Scientist: How does a binder grip a surface where hydrophobic side chains lie among so many negative charges? The target is UPF0473 protein Csac_1599 from Caldicellulosiruptor saccharolyticus, and the binder is a nanobody, numbered sequentially along its chain.

Target: MDMFADNVVTLVDEEGREISFEMLDKVNYNGNDYIVLLPLEEIEKEDEEAEVIILRIEDRDGEEVYVGVEDEEELENVFEIFQSRFDDEDFDMYDEEDEE

Starting design: EVQLVESGGGLVQPGGSLTLSCAASGFPDDSGVLAWYRQAPGKKRELVAGIYKGGIANYMDSVKGRFTISRDNAKNSVYLQMNSLRAEDTAVYYCARIDKGPSPFTVIPHWGQGTLVTVSS

Predicted starting complex, target first:
Amino acid sequence: MDMFADNVVTLVDEEGREISFEMLDKVNYNGNDYIVLLPLEEIEKEDEEAEVIILRIEDRDGEEVYVGVEDEEELENVFEIFQSRFDDEDFDMYDEEDEE
Amino acid sequence: EVQLVESGGGLVQPGGSLTLSCAASGFPDDSGVLAWYRQAPGKKRELVAGIYKGGIANYMDSVKGRFTISRDNAKNSVYLQMNSLRAEDTAVYYCARIDKGPSPFTVIPHWGQGTLVTVSS
Repeated sequence: MDMFADNVVTLVDEEGREISFEMLDKVNYNGNDYIVLLPLEEIEKEDEEAEVIILRIEDRDGEEVYVGVEDEEELENVFEIFQSRFDDEDFDMYDEEDEE
Repeated sequence: EVQLVESGGGLVQPGGSLTLSCAASGFPDDSGVLAWYRQAPGKKRELVAGIYKGGIANYMDSVKGRFTISRDNAKNSVYLQMNSLRAEDTAVYYCARIDKGPSPFTVIPHWGQGTLVTVSS
């Protein structure tokens, strides 16, 4: 059982070194799935701003592949969906709890 | 200055239970993702469970059904109920809060000091 594959993604940098990332979230946008990744090295830098990476999941011949997202608007919209979950999205979710 | 303070760690026999608690202070609000991570000797720190402000929780596969994360937004606290503990659960457990970063495409993780859980007969 490969439990690390569920939460950890390993990519190779330009110098050929393996870099491990934690998958923070999976986001759906315009019919595509995206993963939001944080380098494990960055997460260990406590209380410091860390850059996330967003990749699109594509199905190629029955295999999932992760591809870079070149469209800036696409990246921004996916990131905004990810961020909205930090604040309980908006007042609509809170209002639904009150109505029950 | 922000602080996350874990408590509840200790020595427990296999099959036992522990409740970890984490109190957050110094944060301006109760937003962000609250989480528990753990680091066993010789291993990388790994996410155990996370919980969004709205109460949706995620768990690593090996703890599903045994661990329960919860949060009390009014107390700015997060809890991890650990049941059916196994030797492989032995680790330092860290409370974390992950906030939005000030720059585009960034986050800021905040960490507690850790609380040791040892599962041994």

Colleague: It has to cover the nonpolar patches while leaving the carboxylates water or polar partners. Every complex here is a computed model, so every outcome is a prediction, not a measurement. Initially, the binder's CDR3 loop makes backbone hydrogen bonds with target Asp47, Ala50 and Val52 and reaches helical Phe79, Phe82 and Phe86. CDR1 also meets target Phe86, while CDR2 contacts target Asp25, Arg85 and Asp88.

Scientist: What does Gly101Tyr + Ile108Lys do in CDR3?

Colleague: It is inferior to the start by the score. Binder Gly101 only grazes target Glu49, while binder Ile108 rests against target Asp47, Glu48 and Glu49. Lysine looks suited to those acids, but this design has no reliable placement, so the cause is unclear.

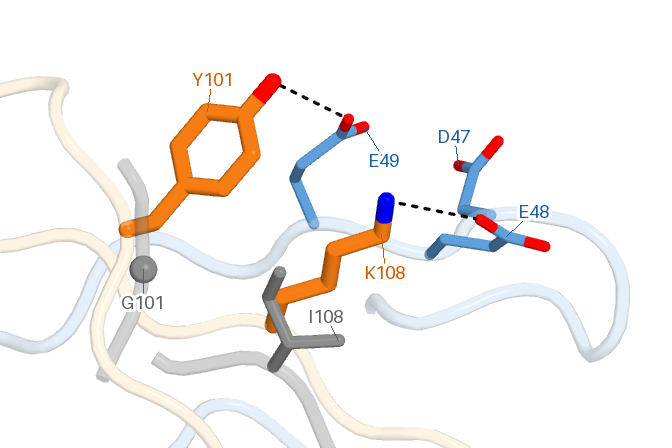
Gly101Tyr + Ile108Lys near target Asp47, Glu48 and Glu49, with old side chains gray, new ones orange and target residues blue. Throughout, dashed lines are the polar contacts of just the one model drawn; the text follows the consensus of the predictions, so the two can differ.

Scientist: And Tyr52Asp + Lys53Arg in CDR2?

Colleague: That is predicted to diminish binding, so the start remains the running best. Binder Tyr52 hydrogen-bonds to target Asp25 and leans on Arg85; binder Lys53 touches target Asp88. The new arrangement is uncertain, though an aspartate facing target Asp25 could be repelled.

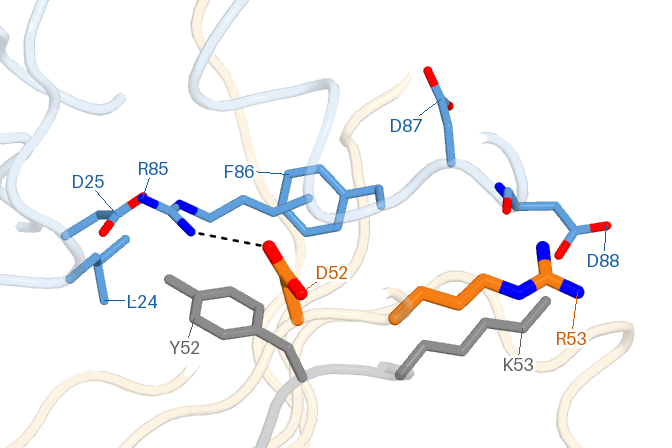
Tyr52Asp + Lys53Arg near target Asp25, Arg85 and Asp88.

Scientist: What about Ile56Asn + Ser103Arg, in CDR2 and CDR3?

Colleague: It is slightly superior by the score and becomes the running best. Binder Arg103 keeps serine's backbone hydrogen bond to target Glu49, and trades the side-chain hydrogen bond for packing and a salt bridge. Binder Asn56 brushes target Asp90, where isoleucine has no lasting contact. Charge pairing plausibly helps, but the replacements aren't separated.

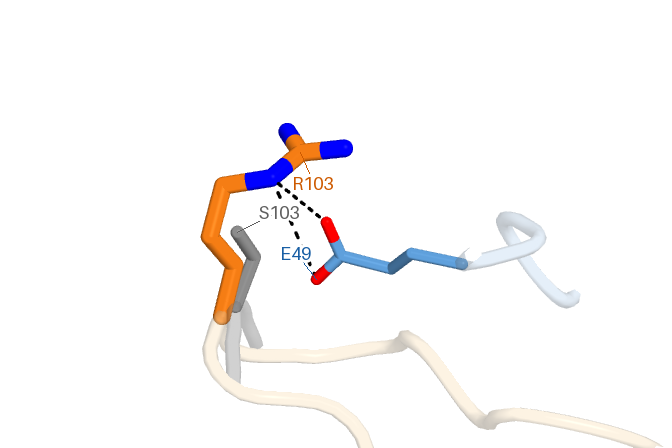
Ser103Arg beside target Glu49.

Scientist: How does Pro104Leu + Val107Ile fare in CDR3?

Colleague: It is predicted to boost binding, and both replacements carry forward. Binder Pro104 hardly reaches target Phe79, whereas leucine lies against both Glu76 and Phe79. Like valine, binder Ile107 bonds to the backbone of target Ala50 and contacts Val52 and Phe82, but here it packs against Ala50 instead of Leu38. Together they probably cover the hydrophobic patch more fully.

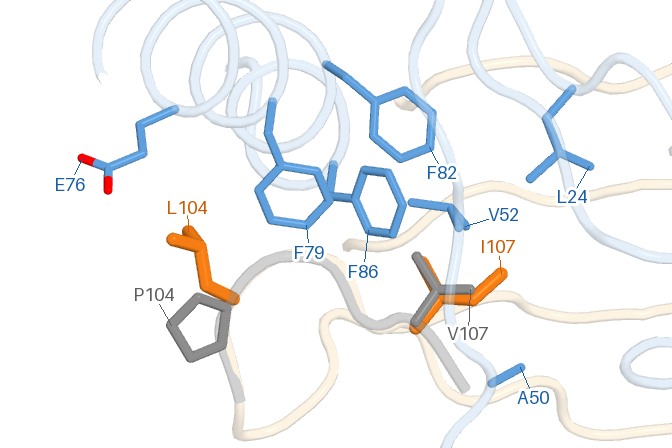
Pro104Leu + Val107Ile near target Ala50, Val52, Glu76, Phe79 and Phe82.

Scientist: What of Ile98Trp + Asp99Tyr + Phe105Trp in the same loop?

Colleague: It is far inferior by the score. In the running best, binder Ile98 contacts target Phe86, which binder Asp99 skims, and binder Phe105 nestles among target Ile54, Leu75, Glu76 and Phe79. No dependable complex emerges afterward; the larger rings may overcrowd the interface.

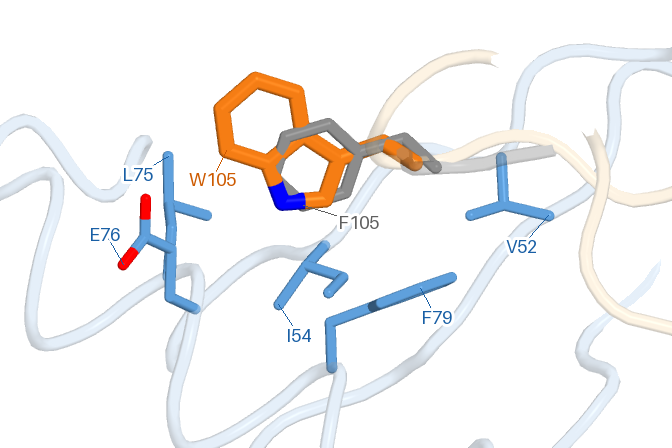
Phe105Trp near target Val52, Ile54, Leu75, Glu76 and Phe79.

Scientist: And Asp99Phe + Thr106Leu, also in CDR3?

Colleague: That is predicted to diminish binding greatly. Binder Asp99 has only marginal contact with target Phe86, while binder Thr106 lies along target Glu49 and Ala50. The new contacts can't be assigned with confidence. Losing these polar side chains might disturb the loop's shape or hydration.

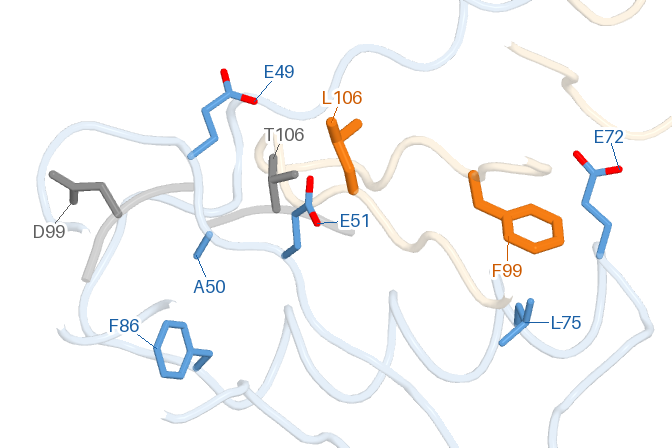
Asp99Phe + Thr106Leu with target Glu49, Ala50, Glu51 and Phe86.

Scientist: What happens with Asp30Asn + Val33Ile + Lys100Ser, across CDR1 and CDR3?

Colleague: This design is superior by the score and becomes the running best. Binder Ile33 adds target Phe82 to valine's contact with Phe86. Binder Ser100 gives up lysine's salt bridge to target Asp87, still touches Gln83 and Phe86, and hydrogen-bonds to Gln83. Meanwhile, binder Lys53 pairs with target Asp87. Binder residue 30 makes no stable contact either way, though removing its negative charge may suit this acidic target.

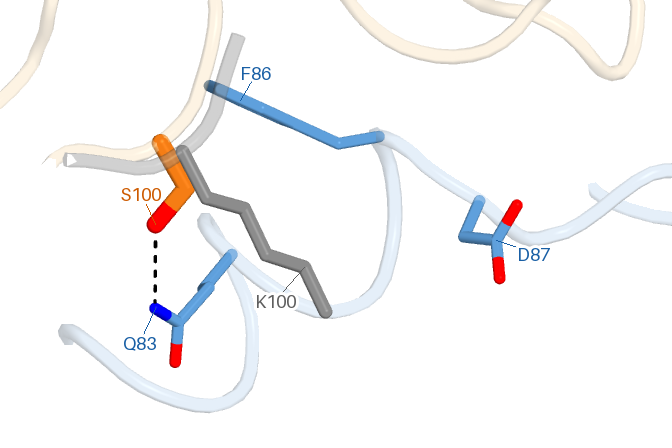
Lys100Ser near target Gln83, Phe86 and Asp87.

Scientist: How about Gly54Asn + Thr106Ser, in CDR2 and CDR3?

Colleague: It is about level by the score and isn't kept. Binder Asn54 exchanges glycine's backbone bond to target Asp88 for contacts with Phe91 and Asp92. Binder Ser106 retains threonine's hydrogen bond to target Glu49 but loses packing against Ala50 and Glu51. Gains and losses seem to cancel.

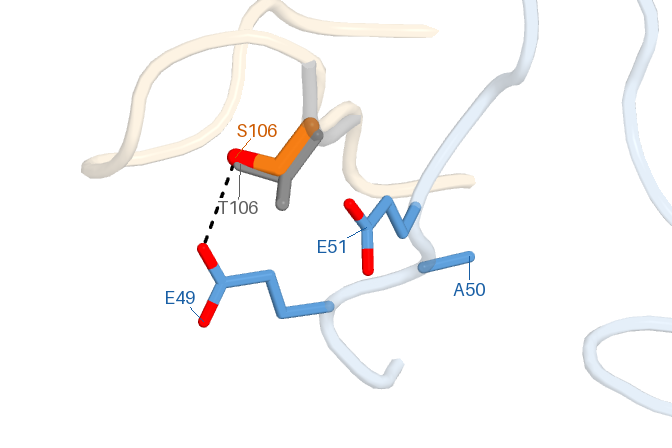
Thr106Ser beside target Glu49, Ala50 and Glu51.

Scientist: What does Leu34Met do in CDR1?

Colleague: It is predicted to boost binding and joins the running best. Neither side chain touches the target consistently, so contacts don't explain the result. Flexible methionine might adjust the nanobody's own packing beneath the loops.

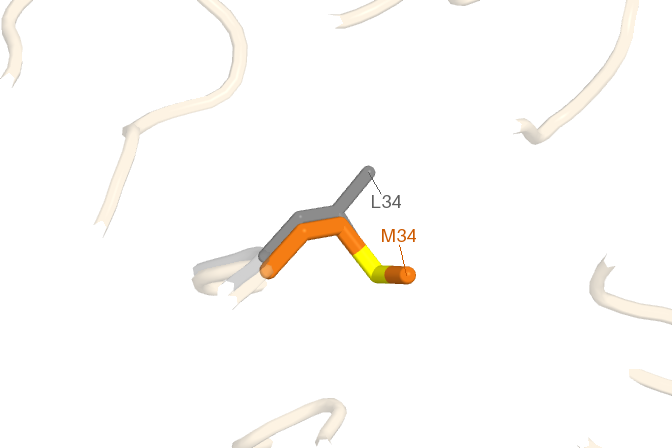
Leu34Met, with no target residue close enough to draw.

Scientist: And Ile33Phe + Tyr52Arg + Phe105Val, one in each CDR?

Colleague: By the score, it is far inferior. Beforehand, binder Ile33 covers target Phe82 and Phe86, binder Tyr52 meets target Asp25, Arg85, Phe86 and Phe91, and binder Phe105 sits by target Leu75 and Phe79. The altered design has no trustworthy placement. Changing size and charge at these closely packed positions may spoil the fit.

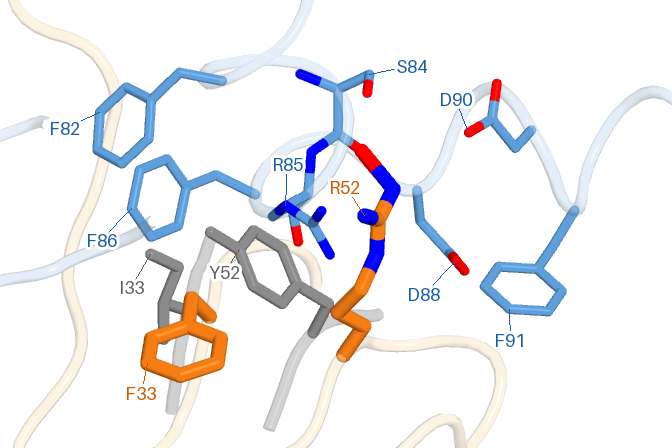
Ile33Phe + Tyr52Arg near target Phe82, Arg85, Phe86 and Phe91.

Scientist: What about Ile98Met alone, in CDR3?

Colleague: It is predicted to diminish binding sharply. Isoleucine rests on target Phe86, whereas methionine turns to target Ile43. Binder Tyr52 also loses target Phe86, and binder Lys53 loses a salt bridge with target Glu89. The branched isoleucine may brace this whole region.

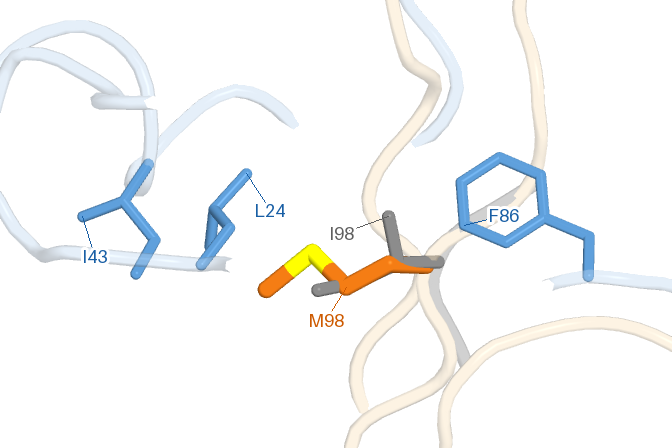
Ile98Met with target Leu24, Ile43 and Phe86.

Scientist: How does Gly32Ile + Asn56Phe do, in CDR1 and CDR2?

Colleague: It is inferior by the score. Binder Ile32 contacts target Phe82 and Gln83 in place of glycine's backbone bond to Phe86, and binder residue 56 moves from target Phe91 to Met1. The nanobody shifts, and its Ile33 loses target Phe86. Perhaps the original orientation leaves no room for isoleucine at 32.

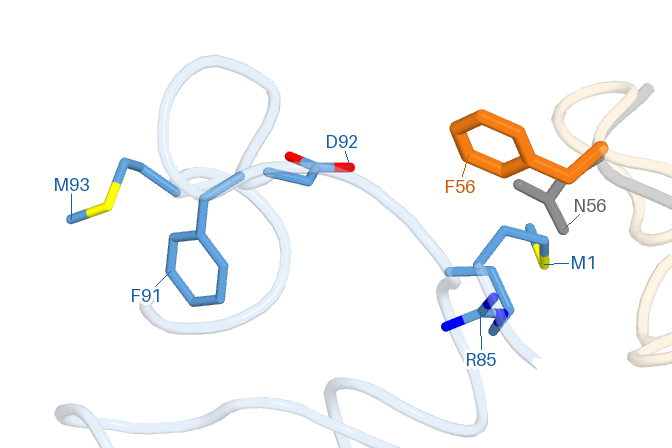
Asn56Phe with target Met1, Arg85 and Phe91.

Scientist: And Gly54Asn + Asn56Ser, within CDR2?

Colleague: That pair is predicted to diminish binding. Binder Asn54 preserves the backbone bond to target Asp88, but binder Ser56 abandons target Phe91 and merely grazes Arg85. Binder Tyr52 and Ile98 both lose target Phe86, suggesting looser coverage of the aromatic residues.

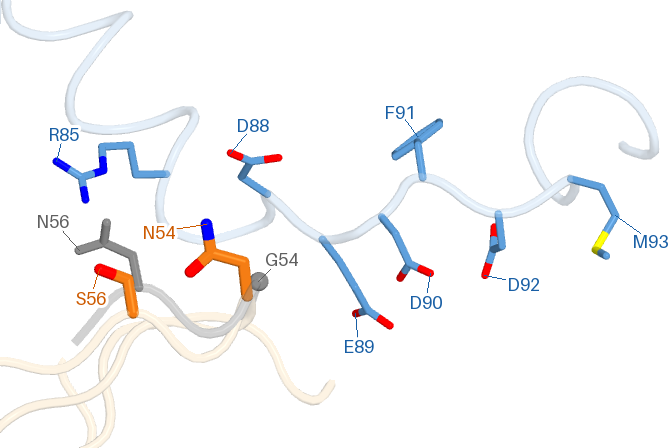
Gly54Asn + Asn56Ser near target Arg85, Asp88 and Phe91.

Scientist: What of Asn56Ser + Arg103Ser, in CDR2 and CDR3?

Colleague: It comes out inferior by the score. Here binder Ser56 keeps target Phe91 and adds hydrogen bonds to Asp92. Binder Ser103 still hydrogen-bonds to target Glu49 but cannot form arginine's salt bridge. That loss may matter, although binder Tyr52 also loses packing against target Asp25 and Phe86.

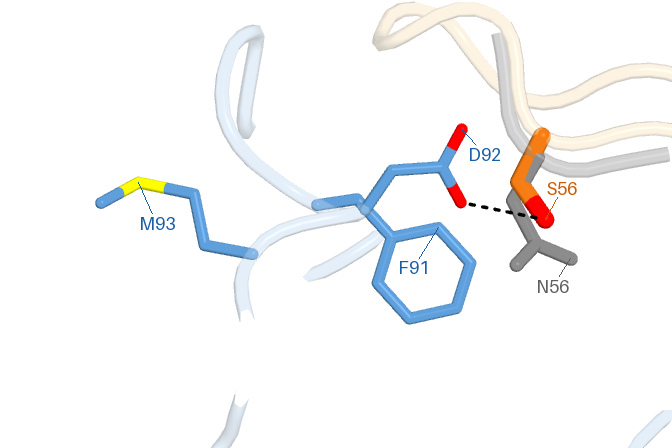
Asn56Ser beside target Phe91, Asp92 and Met93.

Scientist: What comes of Met34Leu + Ser100Lys + Phe105Tyr, in CDR1 and CDR3?

Colleague: They are predicted to diminish binding. Binder residue 34 still makes no regular contact, and binder Lys100 regains the salt bridge to target Asp87 while losing the hydrogen bond to Gln83. Binder Tyr105 keeps its backbone bond to target Val52 but loses Ile54. Its hydroxyl may suit that nonpolar spot poorly, though undoing Met34 could itself account for the decline.

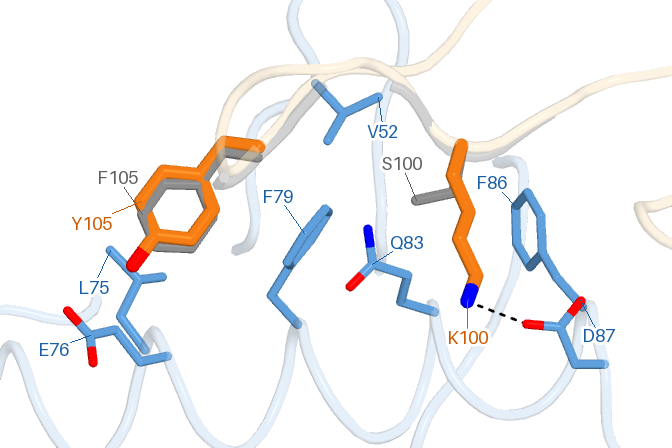
Ser100Lys + Phe105Tyr near target Val52, Phe79, Gln83 and Asp87.

Scientist: And Ile33Val + Lys53Val + Ser100Lys, across the three loops?

Colleague: That design is far inferior by the score. Binder Val33 keeps target Phe86 but no longer reaches Phe82, and binder Val53 forfeits salt bridges to target Asp87 and Glu89. Binder Lys100 again swaps the bond to target Gln83 for pairing with Asp87, apparently without compensating.

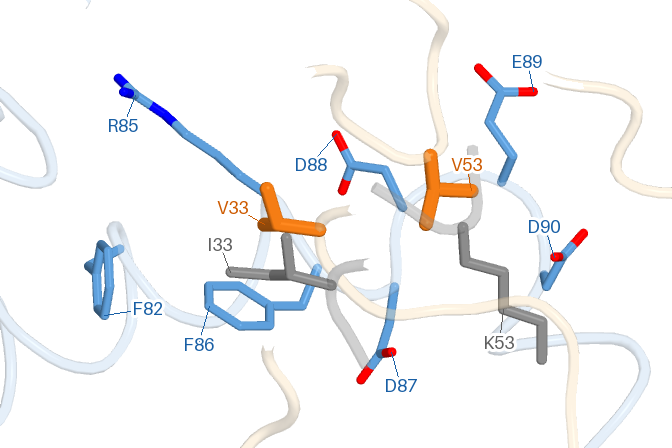
Ile33Val + Lys53Val near target Phe82, Phe86, Asp87 and Glu89.

Scientist: How does Phe105His + Ile108Leu fare in CDR3?

Colleague: It is predicted to diminish binding. Binder His105 holds the backbone bond to target Val52 and touches Leu75 and Phe79, but loses Ile54 and Glu76. Binder Leu108 contacts only target Glu48, where isoleucine spans Asp47 to Glu49. The salt bridge from binder Arg103 also disappears. A more polar ring and different branching may seat the loop less snugly.

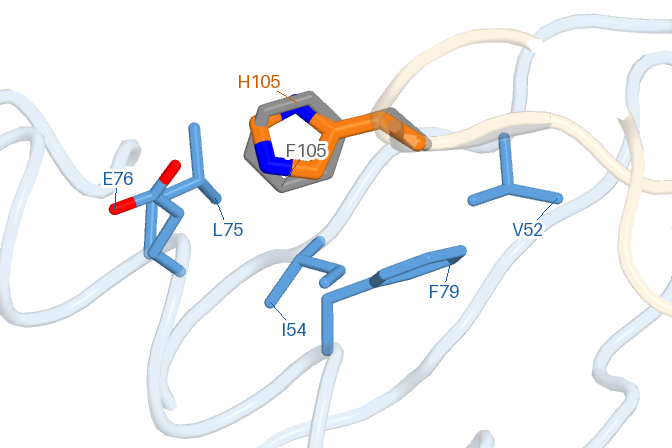
Phe105His near target Val52, Ile54, Leu75, Glu76 and Phe79.

Scientist: What does Lys53Val do by itself in CDR2?

Colleague: It is far inferior by the score. Lysine forms salt bridges with target Asp87 and Glu89; valine touches target Phe86, Asp88 and Glu89 but offers no countercharge. With this replacement isolated, lost charge pairing is the likeliest explanation.

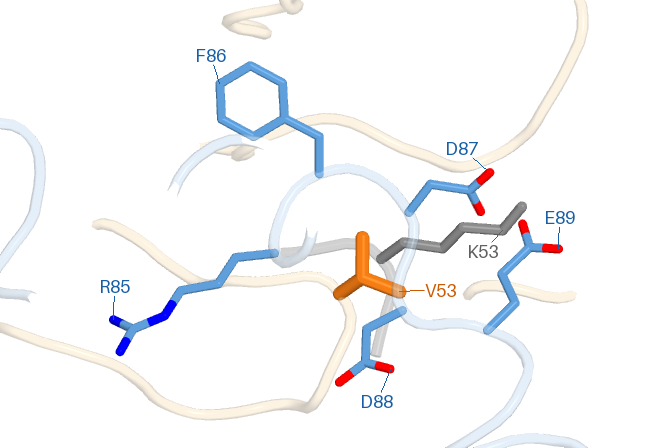
Lys53Val beside target Phe86, Asp87, Asp88 and Glu89.

Scientist: Which design is best overall?

Colleague: The one carrying Asp30Asn + Val33Ile + Leu34Met + Ile56Asn + Lys100Ser + Ser103Arg + Pro104Leu + Val107Ile. It is far superior to the start by the score, and its interface is predicted with moderate confidence.

Its sequence is: EVQLVESGGGLVQPGGSLTLSCAASGFPDNSGIMAWYRQAPGKKRELVAGIYKGGNANYMDSVKGRFTISRDNAKNSVYLQMNSLRAEDTAVYYCARIDSGPRLFTIIPHWGQGTLVTVSS

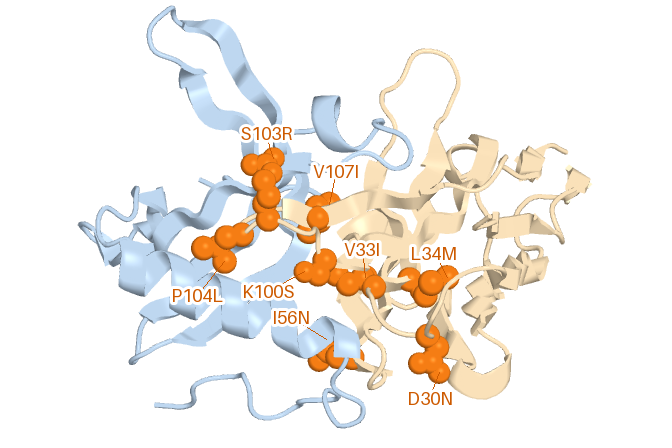
The whole final complex, with the target pale blue, the binder pale orange and side chains that differ from the start as orange spheres.

Scientist: So what does this target want from a binder?

Colleague: The predictions favor closely fitted hydrophobic side chains at the center. Binder Ile33 and Ile98 cover target Phe86, helped by binder Tyr52, which also hydrogen-bonds to target Asp25. Binder Leu104, Phe105 and Ile107 cover the patch around target Val52, Phe79 and Phe82, while backbone hydrogen bonds align CDR3.

Around that center, they favor well-placed positive charge: binder Lys53 against target Asp87 and Glu89 and, more tentatively, binder Arg103 against target Glu49. In the binder, they also prefer small, polar Ser100, and Met34 away from the contact surface. Only Met34, Ile98 and Lys53 have support from single replacements; the rest is inferred from combinations.

The predictions argue against methionine at binder position 98 or valine at 53 and, less directly, against bulk at 32, aromatics at 99, charged residues at 52, or exchanging Phe105, even for another ring.